Researcher: A glutamate on a helix of the target, gamma-glutamylcyclotransferase from Euteleosteomorpha, pairs with both an arginine and a lysine of a 92-residue minibinder.

The target is: MKLLVITTSEKPSLWIFGYGSLVWKPDFKYKRSKVGYIEGYSRRFWHGDNFHRGDKDTPGRVVTLVEDHDACTWGVAYEVTDSQMEESLQYLNVREAVLGGYVTKMLEFTPREKCQGSLLALVYIATSDNPIYLGPATPTEIAAQIAICRGNTGHNIEYLLRLAEFMRLYCPEVEDDHLFSIEAAALALVI

The starting binder is: QDEELDRLEELVEEFIEAIQDGDEDRIEEIRDMLIDLFEELKKEYKDFGQYFDVLMQLLEQIGKDPNNEQVLNTFLLFVEVTLRMIRKKLAQ

Modelled complex:
Amino acid sequence: MKLLVITTSEKPSLWIFGYGSLVWKPDFKYKRSKVGYIEGYSRRFWHGDNFHRGDKDTPGRVVTLVEDHDACTWGVAYEVTDSQMEESLQYLNVREAVLGGYVTKMLEFTPREKCQGSLLALVYIATSDNPIYLGPATPTEIAAQIAICRGNTGHNIEYLLRLAEFMRLYCPEVEDDHLFSIEAAALALVI
Amino acid sequence: QDEELDRLEELVEEFIEAIQDGDEDRIEEIRDMLIDLFEELKKEYKDFGQYFDVLMQLLEQIGKDPNNEQVLNTFLLFVEVTLRMIRKKLAQ
């Protein structure tokens, strides 16, 4: 059924914002990507992972977003077109919507390259009522958990180091005390 | 085959026409009807609830600026994909 009777000058697409593993491993097909940020959210290692980066006995630590009026979160927006959208949404729903406790939001994304203009992007956010949400902890406590957790995708420390690498390579001017404090603590445990 | 899904398509077509006509009263009326219908569909198709949440958020953005082509195109594409996914599931 062709619903889209088109009067527009641009081919329609959807932008999806990644702020955790999606910044280096989107695992869905996309047309292009942009590095940039969303406002009003902080990235926090307060969500658990009992499959990819941990198991049910020792859940790993991964990121979610929490509302923070004065903060920005940097990541990558991925453009998907009609032919890619069904697969990407099915992938993301399976990946993010286990047991409930996720919300989806359309948020304004600002590219790092200012000439590109802002756009709306779809964002998946695990909430505190998710069954595997772990909640706040000190950088030392989070690092200790990350240092020992392993799941089907690999060691939890790989997740941490890849996210830190993204920030250093693509967002070098951006401060992220939470991320880098955890990284420093985790490296001290393994050296 | 679902009568509610056909009704959604008809309302979306009327919505596009109202936007093209610049009929502000009709745009607001149909937007309210679409929100009500998305809430009903969310209750009926619980596996697709997050898609209806996105659609209602896109309607909010359209209400702020009905002439934003990017937002409108994203809404229309998301409706089409969501309907296609629901109809595929019903056919099984």

Modeller: That is target E86, held by binder R84 and K88. The site also spans the target's greasy N-terminal loop and strands bearing M106 and L120. All structures and binding outcomes here are computed, not measured.

Researcher: How does N73L+E80S bind compared with the starting sequence?

Modeller: More weakly, by prediction. Binder position 73 shifts from target T8 to P12. S80 removes a like charge near target D82 but finds no lasting partner, so any relief is apparently outweighed.

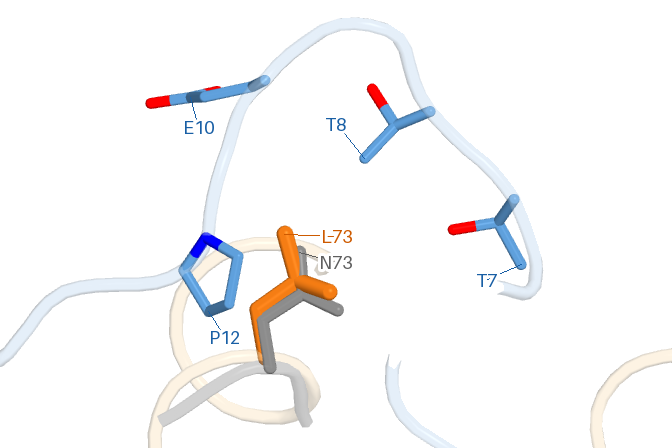
N73L beside target T8 and P12, with the old side chain gray, the new orange and target residues blue. Dashes in these pictures mark polar contacts in a single prediction; the text follows the consensus of the predictions, so the two can differ.

Researcher: Should I prioritize V71Y+N73F?

Modeller: No, predicted binding falls sharply. The original residues meet target L120 and T8. The aromatic rings may be too bulky, but the variant has no reliable placement to confirm that.

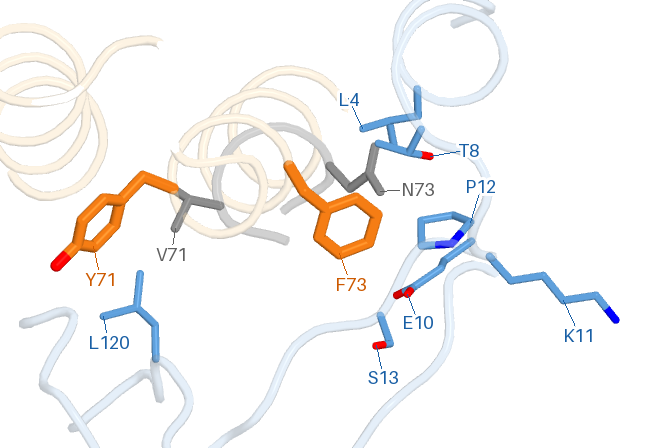
V71Y+N73F with target T8, P12 and L120.

Researcher: What consequence does G49A+V71I have?

Modeller: Essentially none is predicted. Binder position 49 stays off the target, I71 meets target L120 as valine does, and binder L72 picks up target I6. The parent sequence, meaning the best so far, stays.

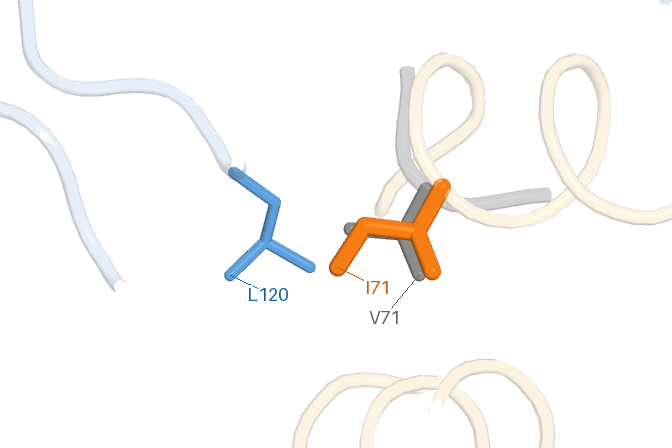
V71I beside target L120.

Researcher: Say we engineer T74N+L76Y. Gain, loss or no real change?

Modeller: A predicted loss. In the parent sequence, T74 hydrogen-bonds to the backbone of target S13, and L76 grazes target L3 and L4. The variant's placement is uncertain, so the cause is too.

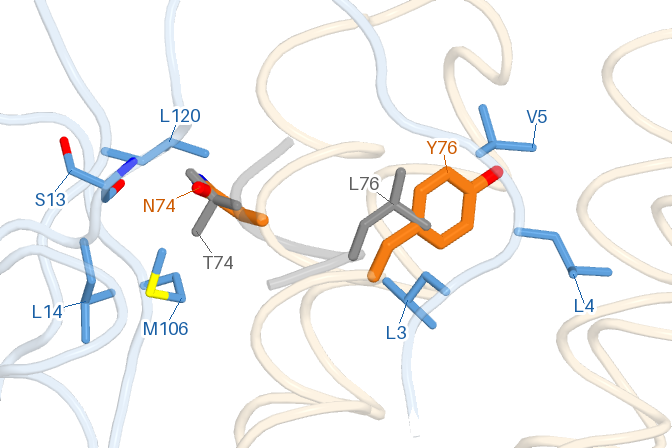
T74N+L76Y with target L3, L4 and S13.

Researcher: How does E13N+Q61Y compare?

Modeller: It is predicted to bind far more tightly and becomes the parent sequence. Binder E13 only brushes target L3, whereas N13 lies against L3 and L4 and hydrogen-bonds to the backbone of K2 and L4. An amide can both donate and accept, which suits exposed backbone. Binder Y61 keeps glutamine's contact with target L120, adds M106 and bonds to its backbone. Binder I16, E17 and E69 also gain contacts with the N-terminal loop. Either replacement, or both, could be responsible.

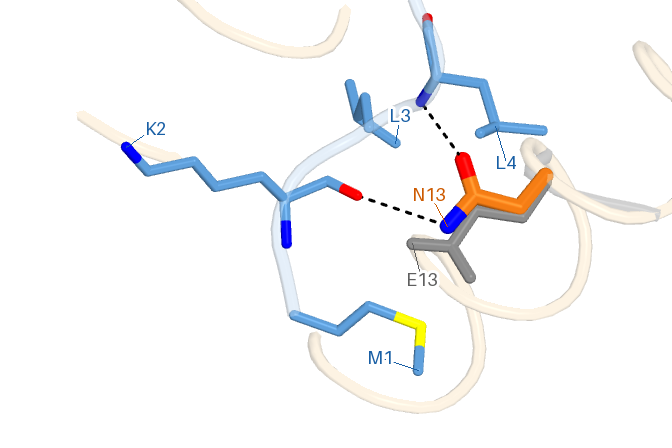
E13N beside target K2, L3 and L4.

Researcher: Is V71L+L77A worth prioritizing?

Modeller: No, predicted binding falls. Binder L71 largely loses target L120. Binder L77 reaches target P12, S13, D82 and M85, while alanine keeps only P12 and M85, probably leaving that space underfilled.

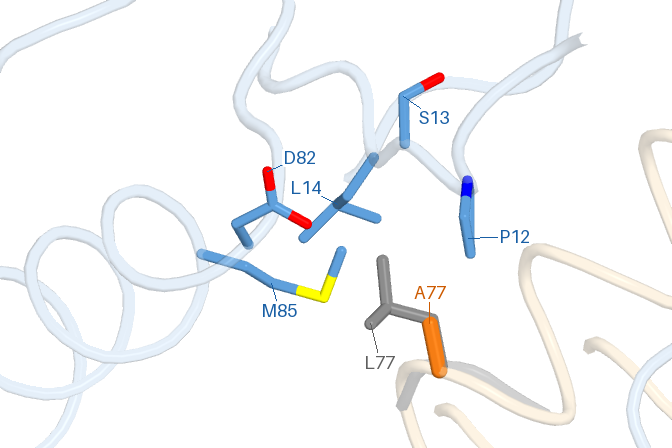
L77A among target P12, S13, D82 and M85.

Researcher: What does Q50D+V81S do to binding?

Modeller: It becomes much weaker in the prediction. Binder D50 stays against target T104 and adds a backbone-mediated hydrogen bond. But S81 keeps only target M85, losing valine's contact with E86, and a small polar group plausibly covers this helix poorly. Binder Q57 also stops resting on target M106, and binder T74 loses its bond to target S13.

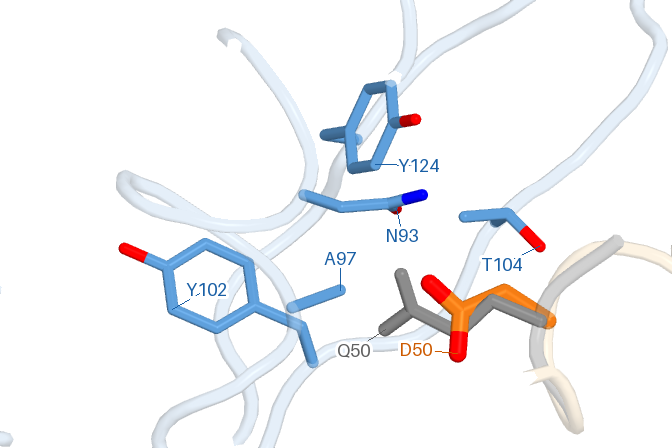
Q50D near target Y102 and T104.

Researcher: With E69L+R84H, gain, loss or no real change?

Modeller: A predicted loss. Binder position 69 nearly lets go of target I6. Arginine's salt bridges to target D82 and E86 give way to a hydrogen bond with E86. Histidine, shorter and mostly neutral, likely suits this acidic patch less.

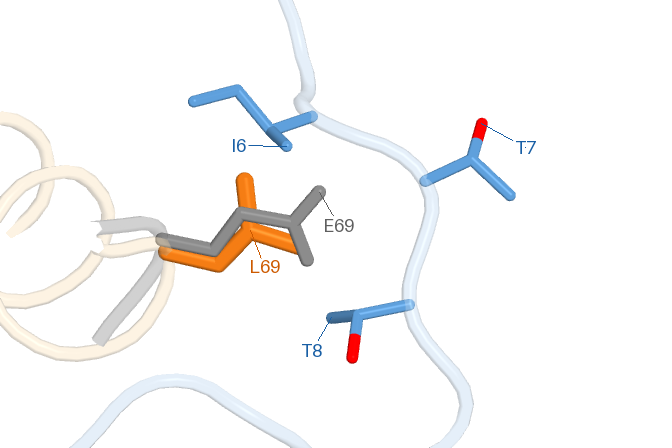
E69L beside target I6.

Researcher: How does Y61Q+L77A bind relative to the parent sequence?

Modeller: Far more weakly, as modelled. Binder Q61 keeps target L120 but gives up M106 and its backbone, A77 retains only target M85, and binder E69 leaves target I6. The drop exceeds that of V71L+L77A, suggesting the tyrosine matters.

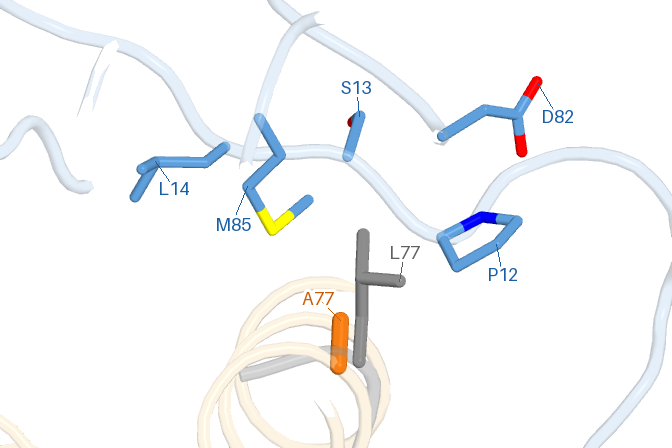
L77A with target P12, S13, D82 and M85.

Researcher: Should N13D+L77I be a priority?

Modeller: No, predicted binding falls steeply. Binder D13 loses the backbone bonds and merely skims target M1 and K2, perhaps because aspartate cannot donate as asparagine does. Binder E9 and E17 lose their loop contacts too, and I77 no longer reaches target S13.

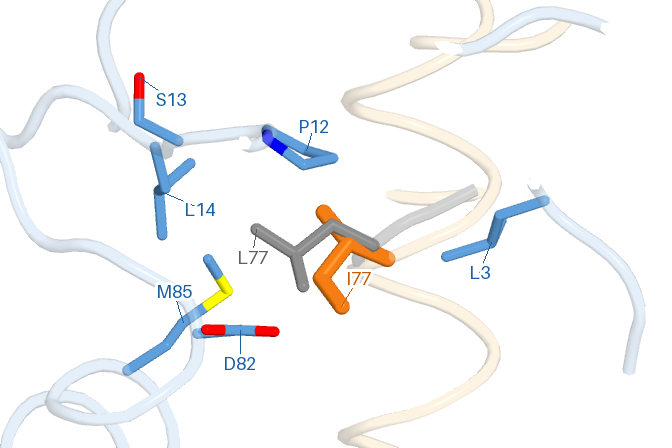
L77I among target P12, S13, D82 and M85.

Researcher: What follows from E9D+K88D?

Modeller: Weaker predicted binding. The shorter binder D9 leaves target L3, and binder N13 and E17 lose target L4. D88 turns a salt bridge with target E86 into a likely repulsion.

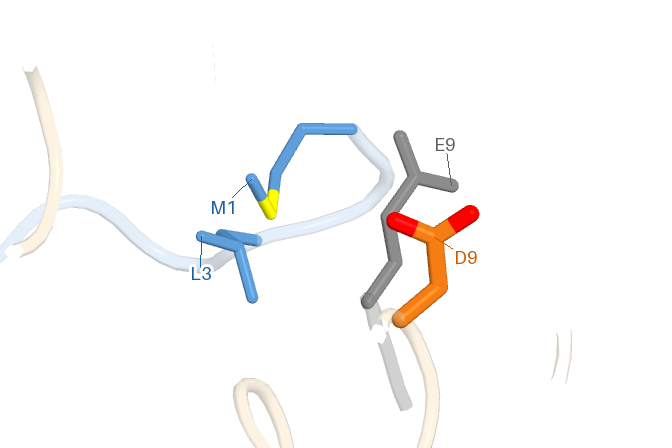
E9D near target M1 and L3.

Researcher: Suppose we make Y51N+L77V. Gain or loss, or neither?

Modeller: A loss is predicted. Binder N51 hydrogen-bonds to target N93 but lacks the ring that covers L89. V77 keeps target P12 and M85 while dropping S13 and D82. New contacts from binder Q50 and V54 to target T104 apparently do not compensate.

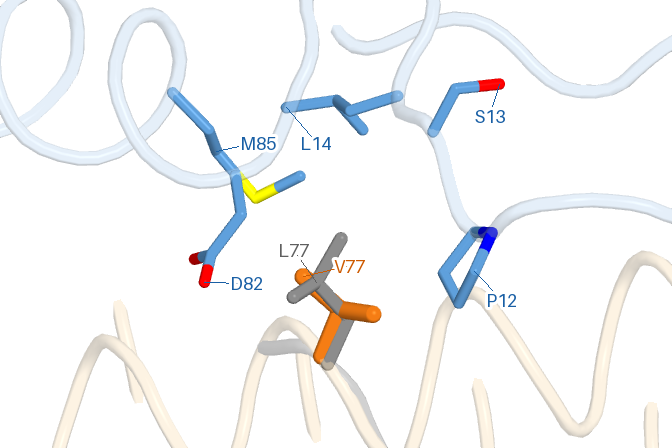
L77V among target P12, S13, D82 and M85.

Researcher: How does I16V+L76V compare with the parent sequence?

Modeller: It is predicted to bind more tightly and is carried forward. Binder V16 keeps target L4 but releases I6, and position 76 moves from target I6 to L3 and V5. Binder T74 gains target L14, and binder E80 gains target L3. Smaller hydrophobic side chains may let the loop settle closer.

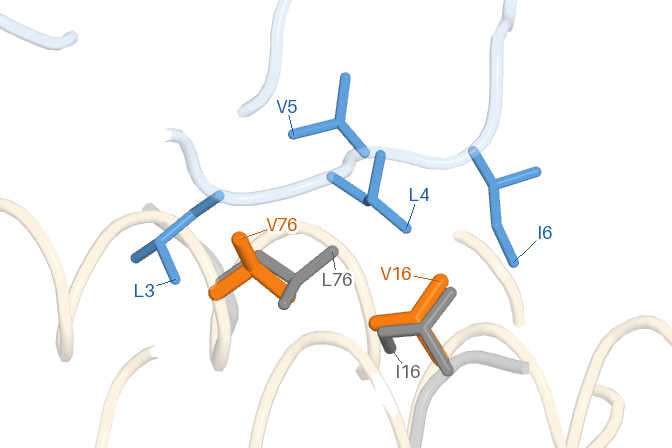
I16V+L76V along target L3, L4, V5 and I6.

Researcher: Would you prioritize E9M+E10D?

Modeller: Not particularly, as predicted binding is about unchanged. Binder M9 adds target K2 to M1 and L3, and D10 newly meets M1. Binder V16 regains target I6 while V76 loses target V5. More contact at the chain's tip brings no clear benefit, so neither replacement is kept.

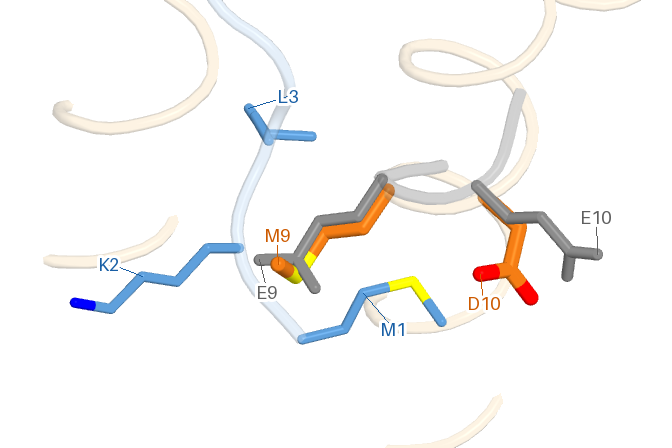
E9M+E10D beside target M1, K2 and L3.

Researcher: What is the consequence of E17M+E69F+V79T?

Modeller: Predicted binding becomes stronger, and all three are kept. These positions retain their target partners, L4, I6 and L3 respectively. Methionine and phenylalanine plausibly suit those greasy residues better than glutamate, although the earlier step containing E69L shows that a hydrophobic swap is no guarantee. Binder V16 and Q20 gain target I6, N73 trades I6 for V5, and E80 leaves L3. The individual contributions cannot be separated.

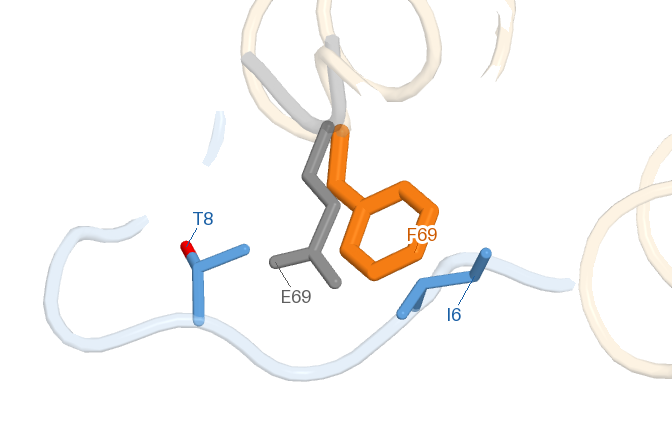
E69F beside target I6 and T8.

Researcher: And L58A+F78Y: gain, loss or no real change?

Modeller: A predicted loss. Binder A58 no longer reaches target M106, and binder Y61 loses its bond to that residue's backbone. Y78 meets target L14 and L89 as phenylalanine does, though its hydroxyl may be unwelcome between leucines.

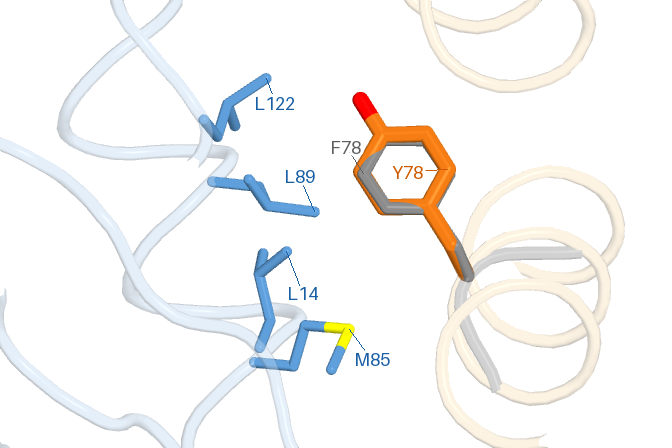
F78Y between target L14 and L89.

Researcher: Which design is best overall?

Modeller: The one carrying E13N+I16V+E17M+Q61Y+E69F+L76V+V79T, predicted to bind far better than the start, with a confidently modelled interface.

Its sequence is: QDEELDRLEELVNEFVMAIQDGDEDRIEEIRDMLIDLFEELKKEYKDFGQYFDVLMQLLEYIGKDPNNFQVLNTFVLFTEVTLRMIRKKLAQ

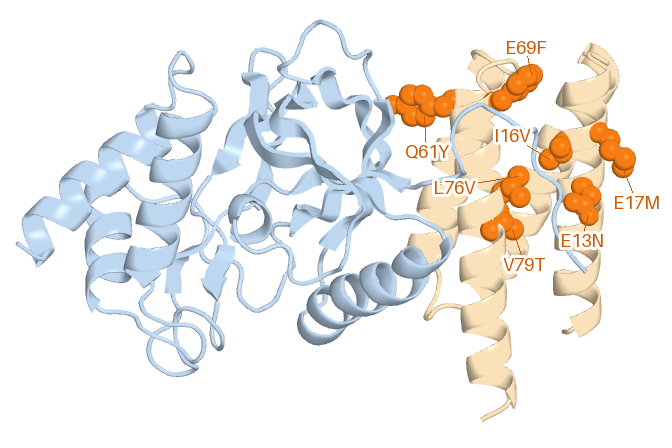
The final complex, with the target pale blue, the binder pale orange and side chains changed from the start as orange spheres.

Researcher: What does this target want from a binder?

Modeller: Replacements came in groups, so single-position preferences are inferences. Along the target's N-terminal loop, the predictions favor an amide at binder position 13 for the backbone, valines at 16 and 76, and larger hydrophobic residues at 17 and 69. Around target M106 and L120, they favor binder Y61, L58 and valine or isoleucine at 71. Binder T74 supplies a hydrogen bond to the backbone of target S13. Against the target helix, they favor binder Y51, L77, F78 and V81 for hydrophobic cover, with R84 and K88 facing target D82 and E86. They disfavor aspartate at binder positions 13 and 88, paired aromatics at 71 and 73, shrinking 51, 58 or 81, and replacing L77 with alanine, valine or isoleucine.